Scientist: The target is a t-SNARE coiled-coil homology domain-containing protein from Nostocales.

Target sequence: MAITIISLSALSSELTPSVYAQPTRTDTLKSNLNNSVDFLNRGRDRFQRGDYKGAVEDFNQAIVLNPNDANAYYHRGLLLHKLGDNLNAVLNFDRALQLNPRYADAYFRRAGARYNIGDRPGTIQDLQLAAKFFQSQGNTKGYQQAQNLIKRLSTW

Starting binder: MTDEEFERAEAVETRKRERADAQLRALAAQGHPVSLFSDEPPTAEVLRVIRRLQRTAAAFLRIYRRYEREQRRAA

Predicted structure:
């Protein structure tokens, strides 16, 4: 299952410029859909509803429009991990962490994907980093979850 | 190692990884706890597939580092 790349041609076919400056409903919708944040939010909604193909297309489009949005890479990583594409999930979390090195949730989720590709040292390291940033950011529940997983890994 | 040799070696490890990922998905569909976030420890079957993935990743990393060294020397 190859879900990593969505063709840019699908995005561009929805963008038709108005020649006579008369706004239409289609032009307004295409302008809103070019907004990276709108694509990211729709992709998240589609992911929650189980429309994984639509979610991939929206996350890809969000990244094309704003390649510096750590959130878009994070959510595409979540989707890839859900679909069992664990290595590409790790790569997307890597990019999210390059853009935001204090992204506790991204460390936490990368640990899950690293676990499924057999990277046990990386799993433990990421859980420790997640716990560190959860704690410093006031997320006690995330901190406890990360610490509990570190303890459980020591018994497996 | 040539670009073509690297691509062939990469493709072999990619196919192995894809098969093992499919095996994990099948185990998850059968109710095995495949996720780190599961409340239950992994079964022996899950651990066998994860160890295969670990070997595949290690093999790919060795191939990639050899290729990278040879590209830097040739440049």
């Amino acid at each position: 299952m190859a879900i990593t790349i969505i063709s840019l041609s699908a995005l561009s076919s929805e963008l038709t410029p108005s020649v006579y400056a008369q706004p239409t409903r289609t032009d307004t919708l295409k302008s809103n859909l070019n907004n990276s944040v709108d694509f990211l939010n729709r992709g998240r909604d589609r992911f929650q509803r189980g429309d994984y193909k639509g979610a991939v297309e929206d996350f890809n489009q969000a990244i094309v429009l704003n390649p510096n949005d750590a959130n878009a890479y994070y959510h595409r990583g979540l989707l890839l991990h859900k679909l069992g594409d664990n290595l590409n999930a790790v790569l997307n979390f890597d990019r999210a962490l390059q853009l935001n090195p204090r992204y506790a949730d991204a460390y936490f989720r990368r640990a899950g994907a690293r676990y499924n590709i057999g990277d046990r040292p990386g799993t433990i390291q990421d859980l420790q980093l997640a716990a560190k940033f959860f704690q410093s950011q006031g997320n006690t529940k995330g901190y406890q979850q990360a610490q509990n997983l570190i303890k459980r890994l020591s018994t497996w | 190692m040539t670009d073509e040799e690297f691509e062939r070696a990469e493709a072999v490890e990619t196919r192995k990884r894809e098969r093992a990922d499919a095996q994990l998905r099948a185990l998850a569909a059968q109710g095995h706890p495949v996720s780190l976030f599961s409340d239950e420890p992994p079964t022996a079957e899950v651990l066998r597939v994860i160890r295969r993935l670990q070997r595949t990743a290690a093999a790919f990393l060795r191939i990639y580092r050899r290729y990278e060294r040879e590209q830097r020397r040739a440049a």

All structures and binding changes here come from a model's predictions, not from measurements.

The first step is Q54D, in the binder's second helix, where glutamine rests against target G118. What happens?

Colleague: It is predicted to diminish binding sharply, leaving no reliable pose. Nearby target D119 may repel the aspartate in this setting.

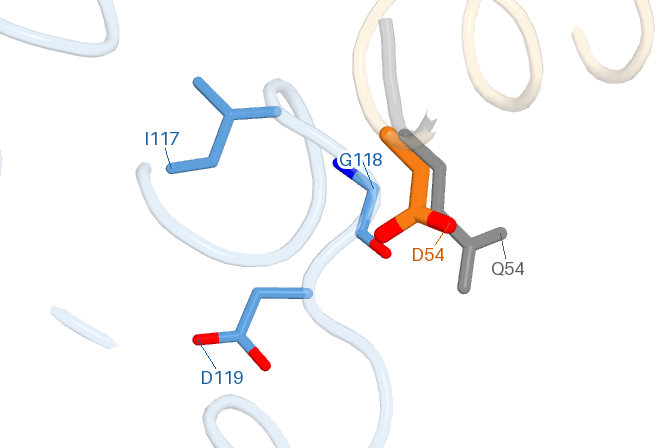
Q54D overlaid on the starting pose, with the old side chain gray, the new one orange, and target I117, G118 and D119 blue. The close-ups each come from a single predicted structure, whose polar contacts are dashed; the text goes by what most predictions agree on, which may be fewer bonds.

Scientist: Back on the starting design, what about S35R? This loop serine only grazes target Y115.

Colleague: The binder is far less likely to bind, by the model, and cannot be placed confidently. Serine's faint contact doesn't explain that.

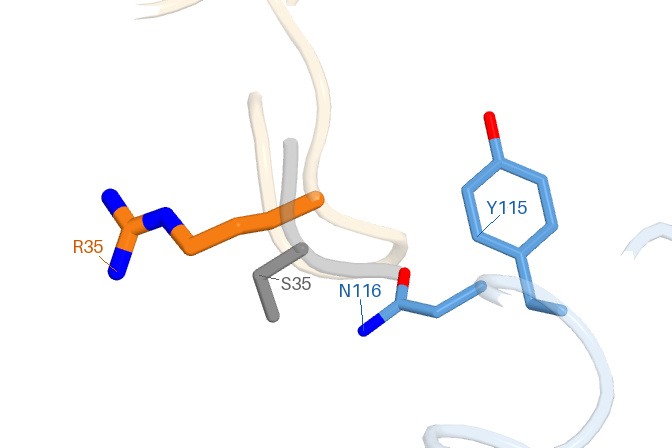
S35R beside target Y115 and N116.

Scientist: And S35M, at the same serine?

Colleague: That is predicted to diminish binding too, though less severely. Methionine meets target L78, H81, K82 and R109 in a different pose. Perhaps the original arrangement cannot accommodate a long side chain here.

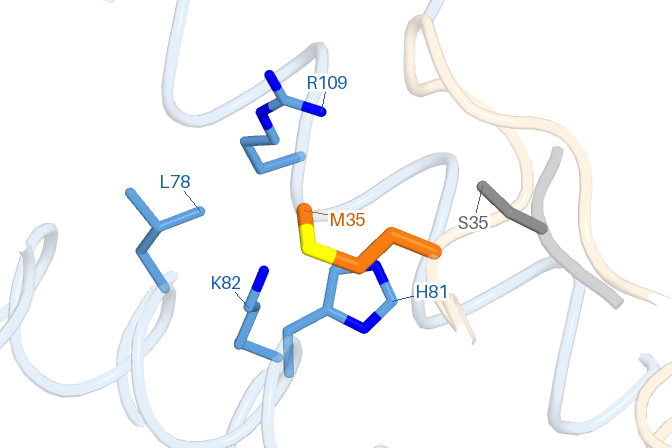
S35M with target L78, H81, K82 and R109.

Scientist: What of F37M/D39L/E40D in the loop? F37 sits against target F108, R109, G112 and L149. Both acids brush target R152, and E40 also W156.

Colleague: Predicted binding diminishes steeply, with no dependable pose. Losing the well-surrounded ring is a plausible cause, but the swaps aren't separated.

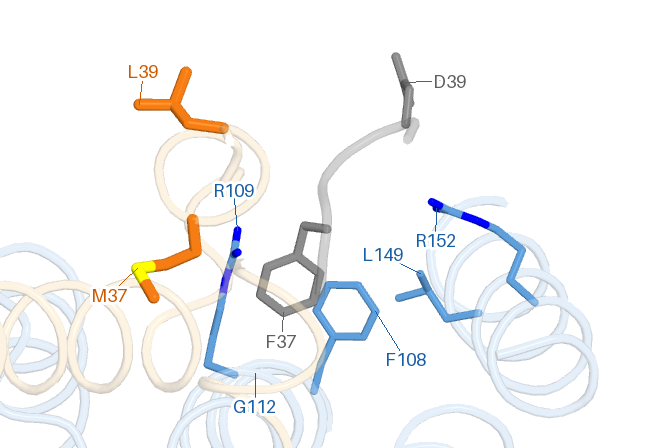
F37M and D39L overlaid on the starting pose, near target F108, R109, L149 and R152.

Scientist: Next is L36W/E40M. Besides the lightly engaged E40, it replaces a loop leucine nestled among target A111, G112, Y115, T123, L127, L149 and L153.

Colleague: By the model, binding is much less likely, and the placement is uncertain. Tryptophan may overfill that largely hydrophobic pocket, though E40M could contribute.

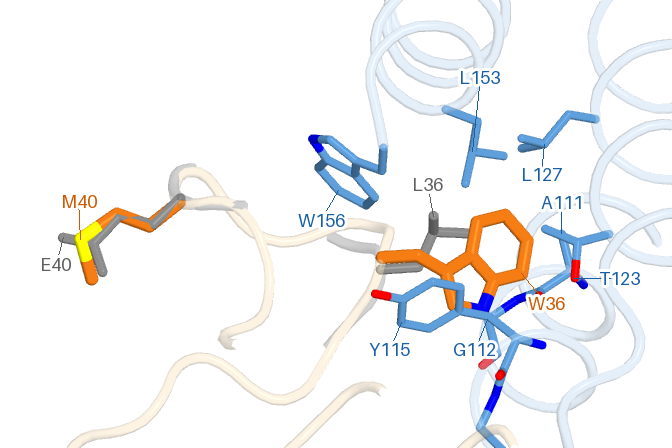
L36W/E40M overlaid on the starting pose, with target residues including A111, Y115, L153 and W156.

Scientist: How about P41Y, where the loop proline leans on target W156?

Colleague: It is predicted to diminish binding. Tyrosine still touches W156, so the cost may lie in losing proline's restraint on the loop.

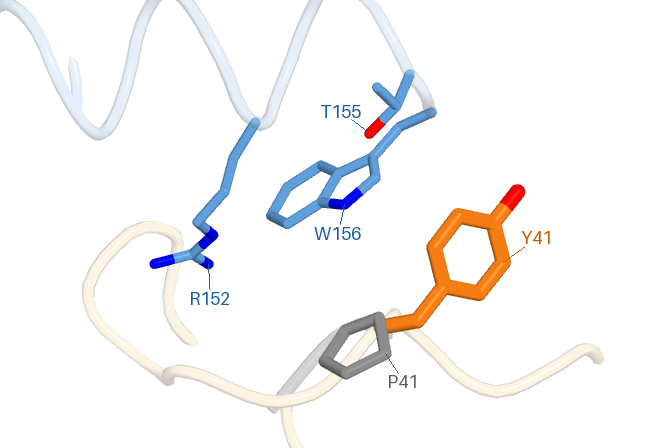
P41Y near target R152, T155 and W156.

Scientist: D21F/I50K/Q54A spans both helices. D21, in the first, hydrogen-bonds to target N86, while I50 and Q54 touch target Y115 and G118, respectively.

Colleague: This variant is far less likely to bind, by the model, and has no trustworthy pose. Removing a hydrogen bond or a hydrophobic contact could each hurt.

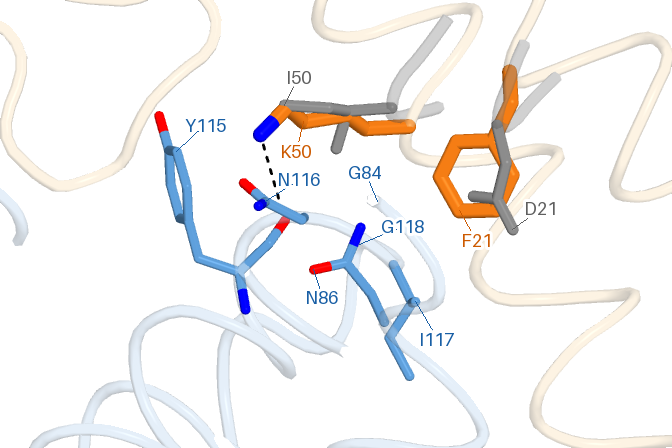
D21F and I50K with target residues including N86, Y115 and G118.

Scientist: And R17V/V34A? R17, in the first helix, lies against target L87, and the loop's V34 has a backbone hydrogen bond to target N116.

Colleague: The pair is predicted to diminish binding greatly, with no convincing placement. Shorter side chains might weaken packing or loop support. The starting binder remains the best design so far.

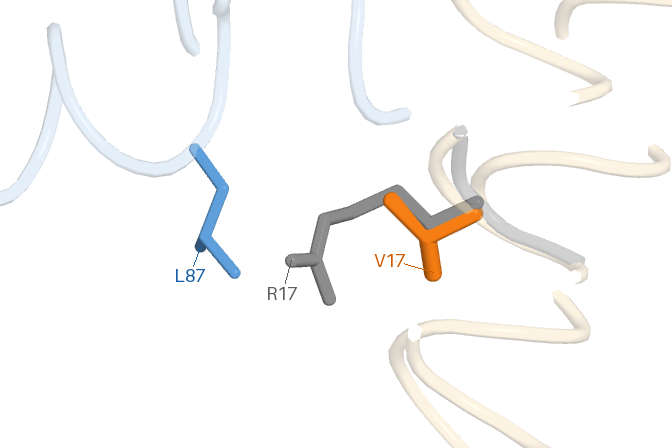
R17V overlaid on the starting pose beside target L87.

Scientist: What does I50R/A57Y do? In the second helix, I50 contacts target Y115, and A57 just reaches target I117.

Colleague: It is predicted to boost binding, giving a new best design so far. R50 lies along target residues 115 to 118 and hydrogen-bonds to Y115's backbone, while Y57 meets target L87. Arginine may suit this helix end, where backbone carbonyls tend to be exposed, but either swap could be responsible. Elsewhere, binder V34 loses its hydrogen bond, while D39 and Q54 gain polar contacts.

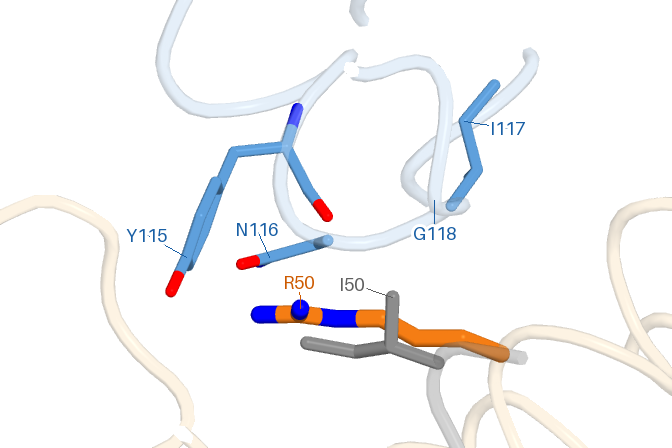
I50R against target Y115, N116, I117 and G118.

Scientist: On that design comes D39H/L47I/Q54D. D39 now forms a salt bridge with target R152, L47 in the second helix has no steady partner, and Q54 hydrogen-bonds to target I117's backbone.

Colleague: Binding becomes far more likely, by the model, and all three carry forward. The pose shifts: H39's backbone bonds to target R152, I47 meets W156, and D54 forms a salt bridge with R120. Binder E40 also gains a backbone bond to R152. Q54D alone hurt the starting design, so its value probably depends on surroundings that bring it to R120.

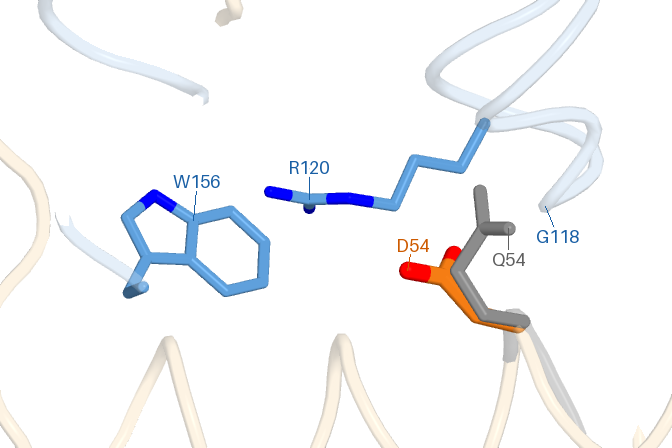
Q54D near target G118, R120 and W156, with the old binder overlaid on the new pose.

Scientist: What about F37V alone? The ring still sits among target F108, R109, G112 and L149.

Colleague: Predicted binding diminishes sharply. Valine merely skims target L149 and R152, apparently too short to fill the ring's place.

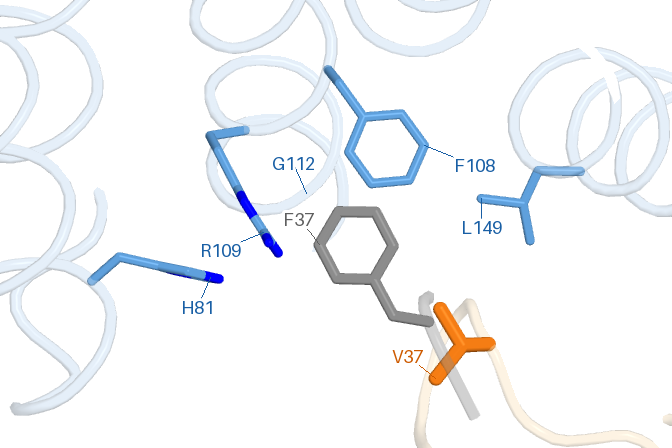
F37V with target H81, F108, R109, G112 and L149.

Scientist: And H39D/L61Q/E68L? H39 has its backbone bond to target R152, and the other two, in the second helix, lack steady contacts.

Colleague: Predicted binding is about the same, so these aren't kept. D39 makes the same backbone bond, which likely explains the tolerance, and Q61 and L68 remain unengaged.

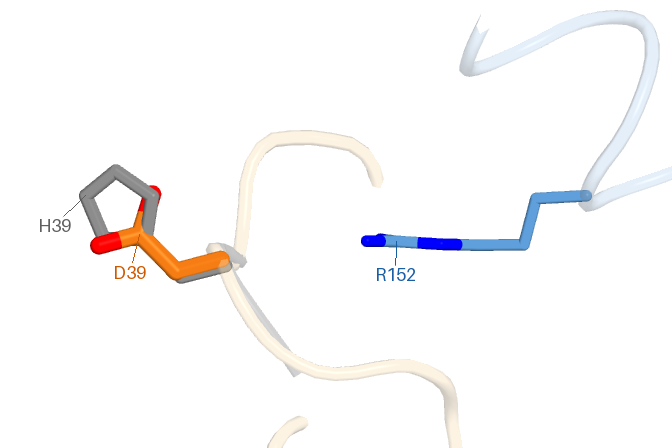
H39D beside target R152.

Scientist: E13Y changes a first-helix residue with no lasting target contact. How does it fare?

Colleague: It is predicted to boost binding and joins the best design so far. Y13 hydrogen-bonds to target I117's backbone, binder R17 settles against I117, and R50 gains a hydrogen bond to target N116. Tyrosine's reach and donor hydroxyl probably help anchor this helix.

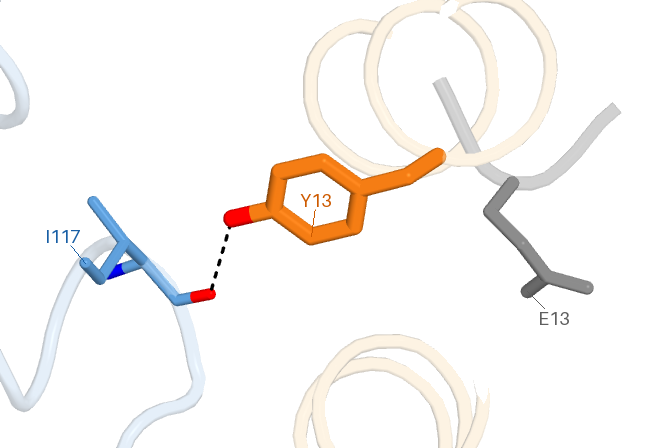
E13Y beside target I117.

Scientist: Then R50F/Y57F? R50 hydrogen-bonds to target N116 and Y115's backbone and rests on Y115 and W156. Y57 now covers target I117, G118 and D119.

Colleague: The model sees little change, so R50 and Y57 stay. Both phenylalanines preserve the packing, which may make up for the lost hydrogen bonds.

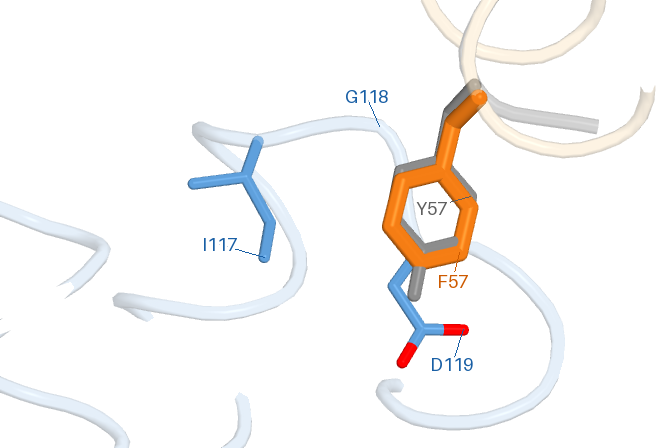
Y57F against target I117, G118 and D119.

Scientist: What about F37M/L53G? F37 occupies its site by target F108, and L53, in the second helix, presses on target I117 and G118.

Colleague: That is much less likely to bind, by the model. M37 keeps target F108 and L149 but loses R109 and G112, and G53 hardly reaches G118. Glycine may also loosen the helix, so both swaps are suspects.

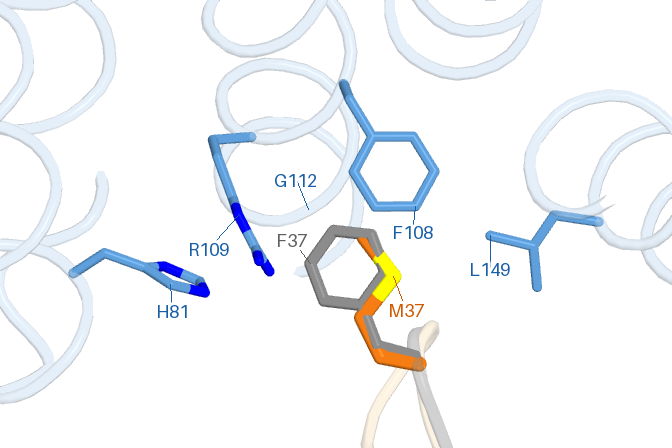
F37M with target H81, F108, R109, G112 and L149.

Scientist: And Q30A/D54E? Q30, in the first helix, has no stable contact, while D54 pairs with target R120.

Colleague: It is predicted to diminish binding heavily. In a shifted pose, E54 contacts target I117 and G118 and sits near the negative D119, without the salt bridge. Binder Y13 loses its hydrogen bond too. The longer acid probably misplaces the charge, although Q30A isn't excluded.

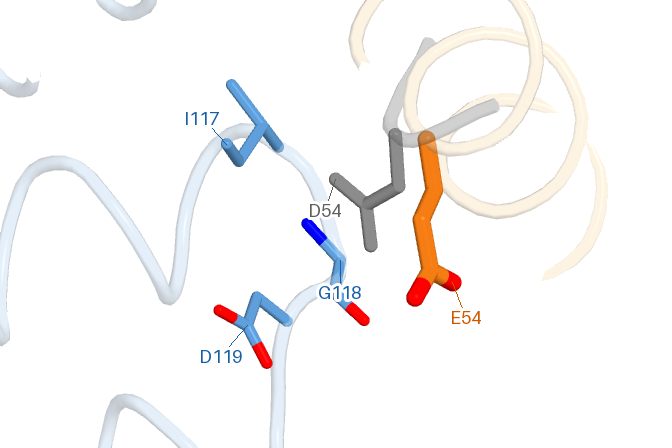
D54E near target I117, G118 and D119, with the old binder overlaid on the new pose.

Scientist: How does R51S do? This second-helix arginine lies against target W156.

Colleague: Predicted binding holds roughly level, and the swap isn't adopted. Serine scarcely touches W156, suggesting that this contact is dispensable.

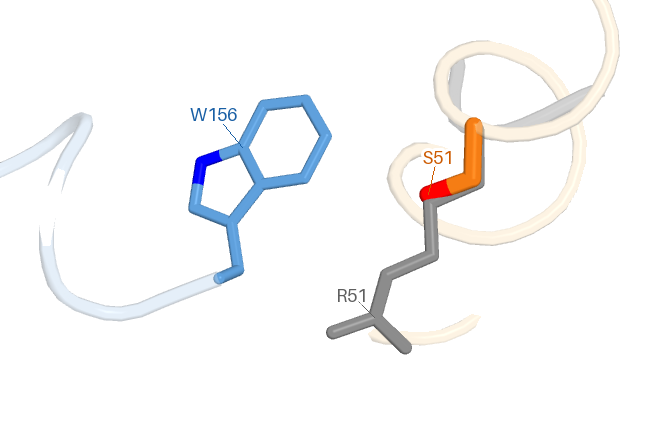
R51S beside target W156.

Scientist: Which design is best overall?

Colleague: The one carrying E13Y/D39H/L47I/I50R/Q54D/A57Y. By the model, it is far more likely to bind than the start, and its interface is confidently predicted.

Its sequence: MTDEEFERAEAVYTRKRERADAQLRALAAQGHPVSLFSHEPPTAEVIRVRRRLDRTYAAFLRIYRRYEREQRRAA

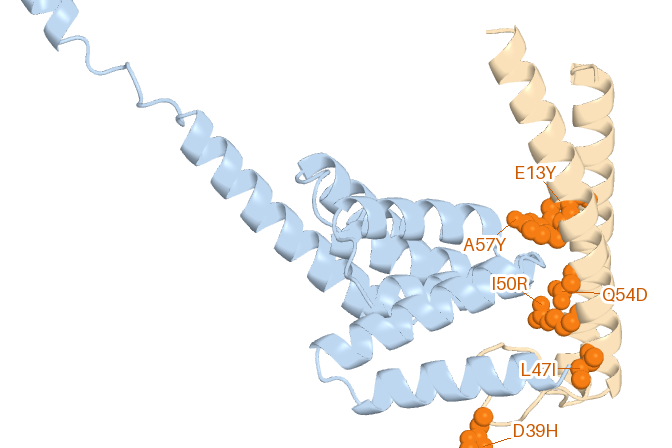
The final complex, with the target pale blue, the binder pale orange and side chains that differ from the start as orange spheres.

Scientist: So what does this target want from a binder?

Colleague: The predictions favor a loop that sets leucine 36 against target A111, G112, Y115 and L153, and phenylalanine 37 against F108, R109, G112 and L149. The evidence for phenylalanine is firmer, since a single swap isolates it. Binder residues 38 to 40 hold target R152 through their backbone, with histidine or aspartate tolerated at 39, and proline is preferred to tyrosine at 41.

Around target residues 115 to 120, they favor a hydrogen-bonding tyrosine at binder position 13, arginine or phenylalanine at 50, an aromatic ring at 57, and probably leucine at 53. Aspartate suits 54 when it can reach target R120. They disfavor long side chains at 35 and a small one at 37. Judging from combined swaps, they also argue against extra bulk at 36, glycine at 53, and an acid that lands beside target D119.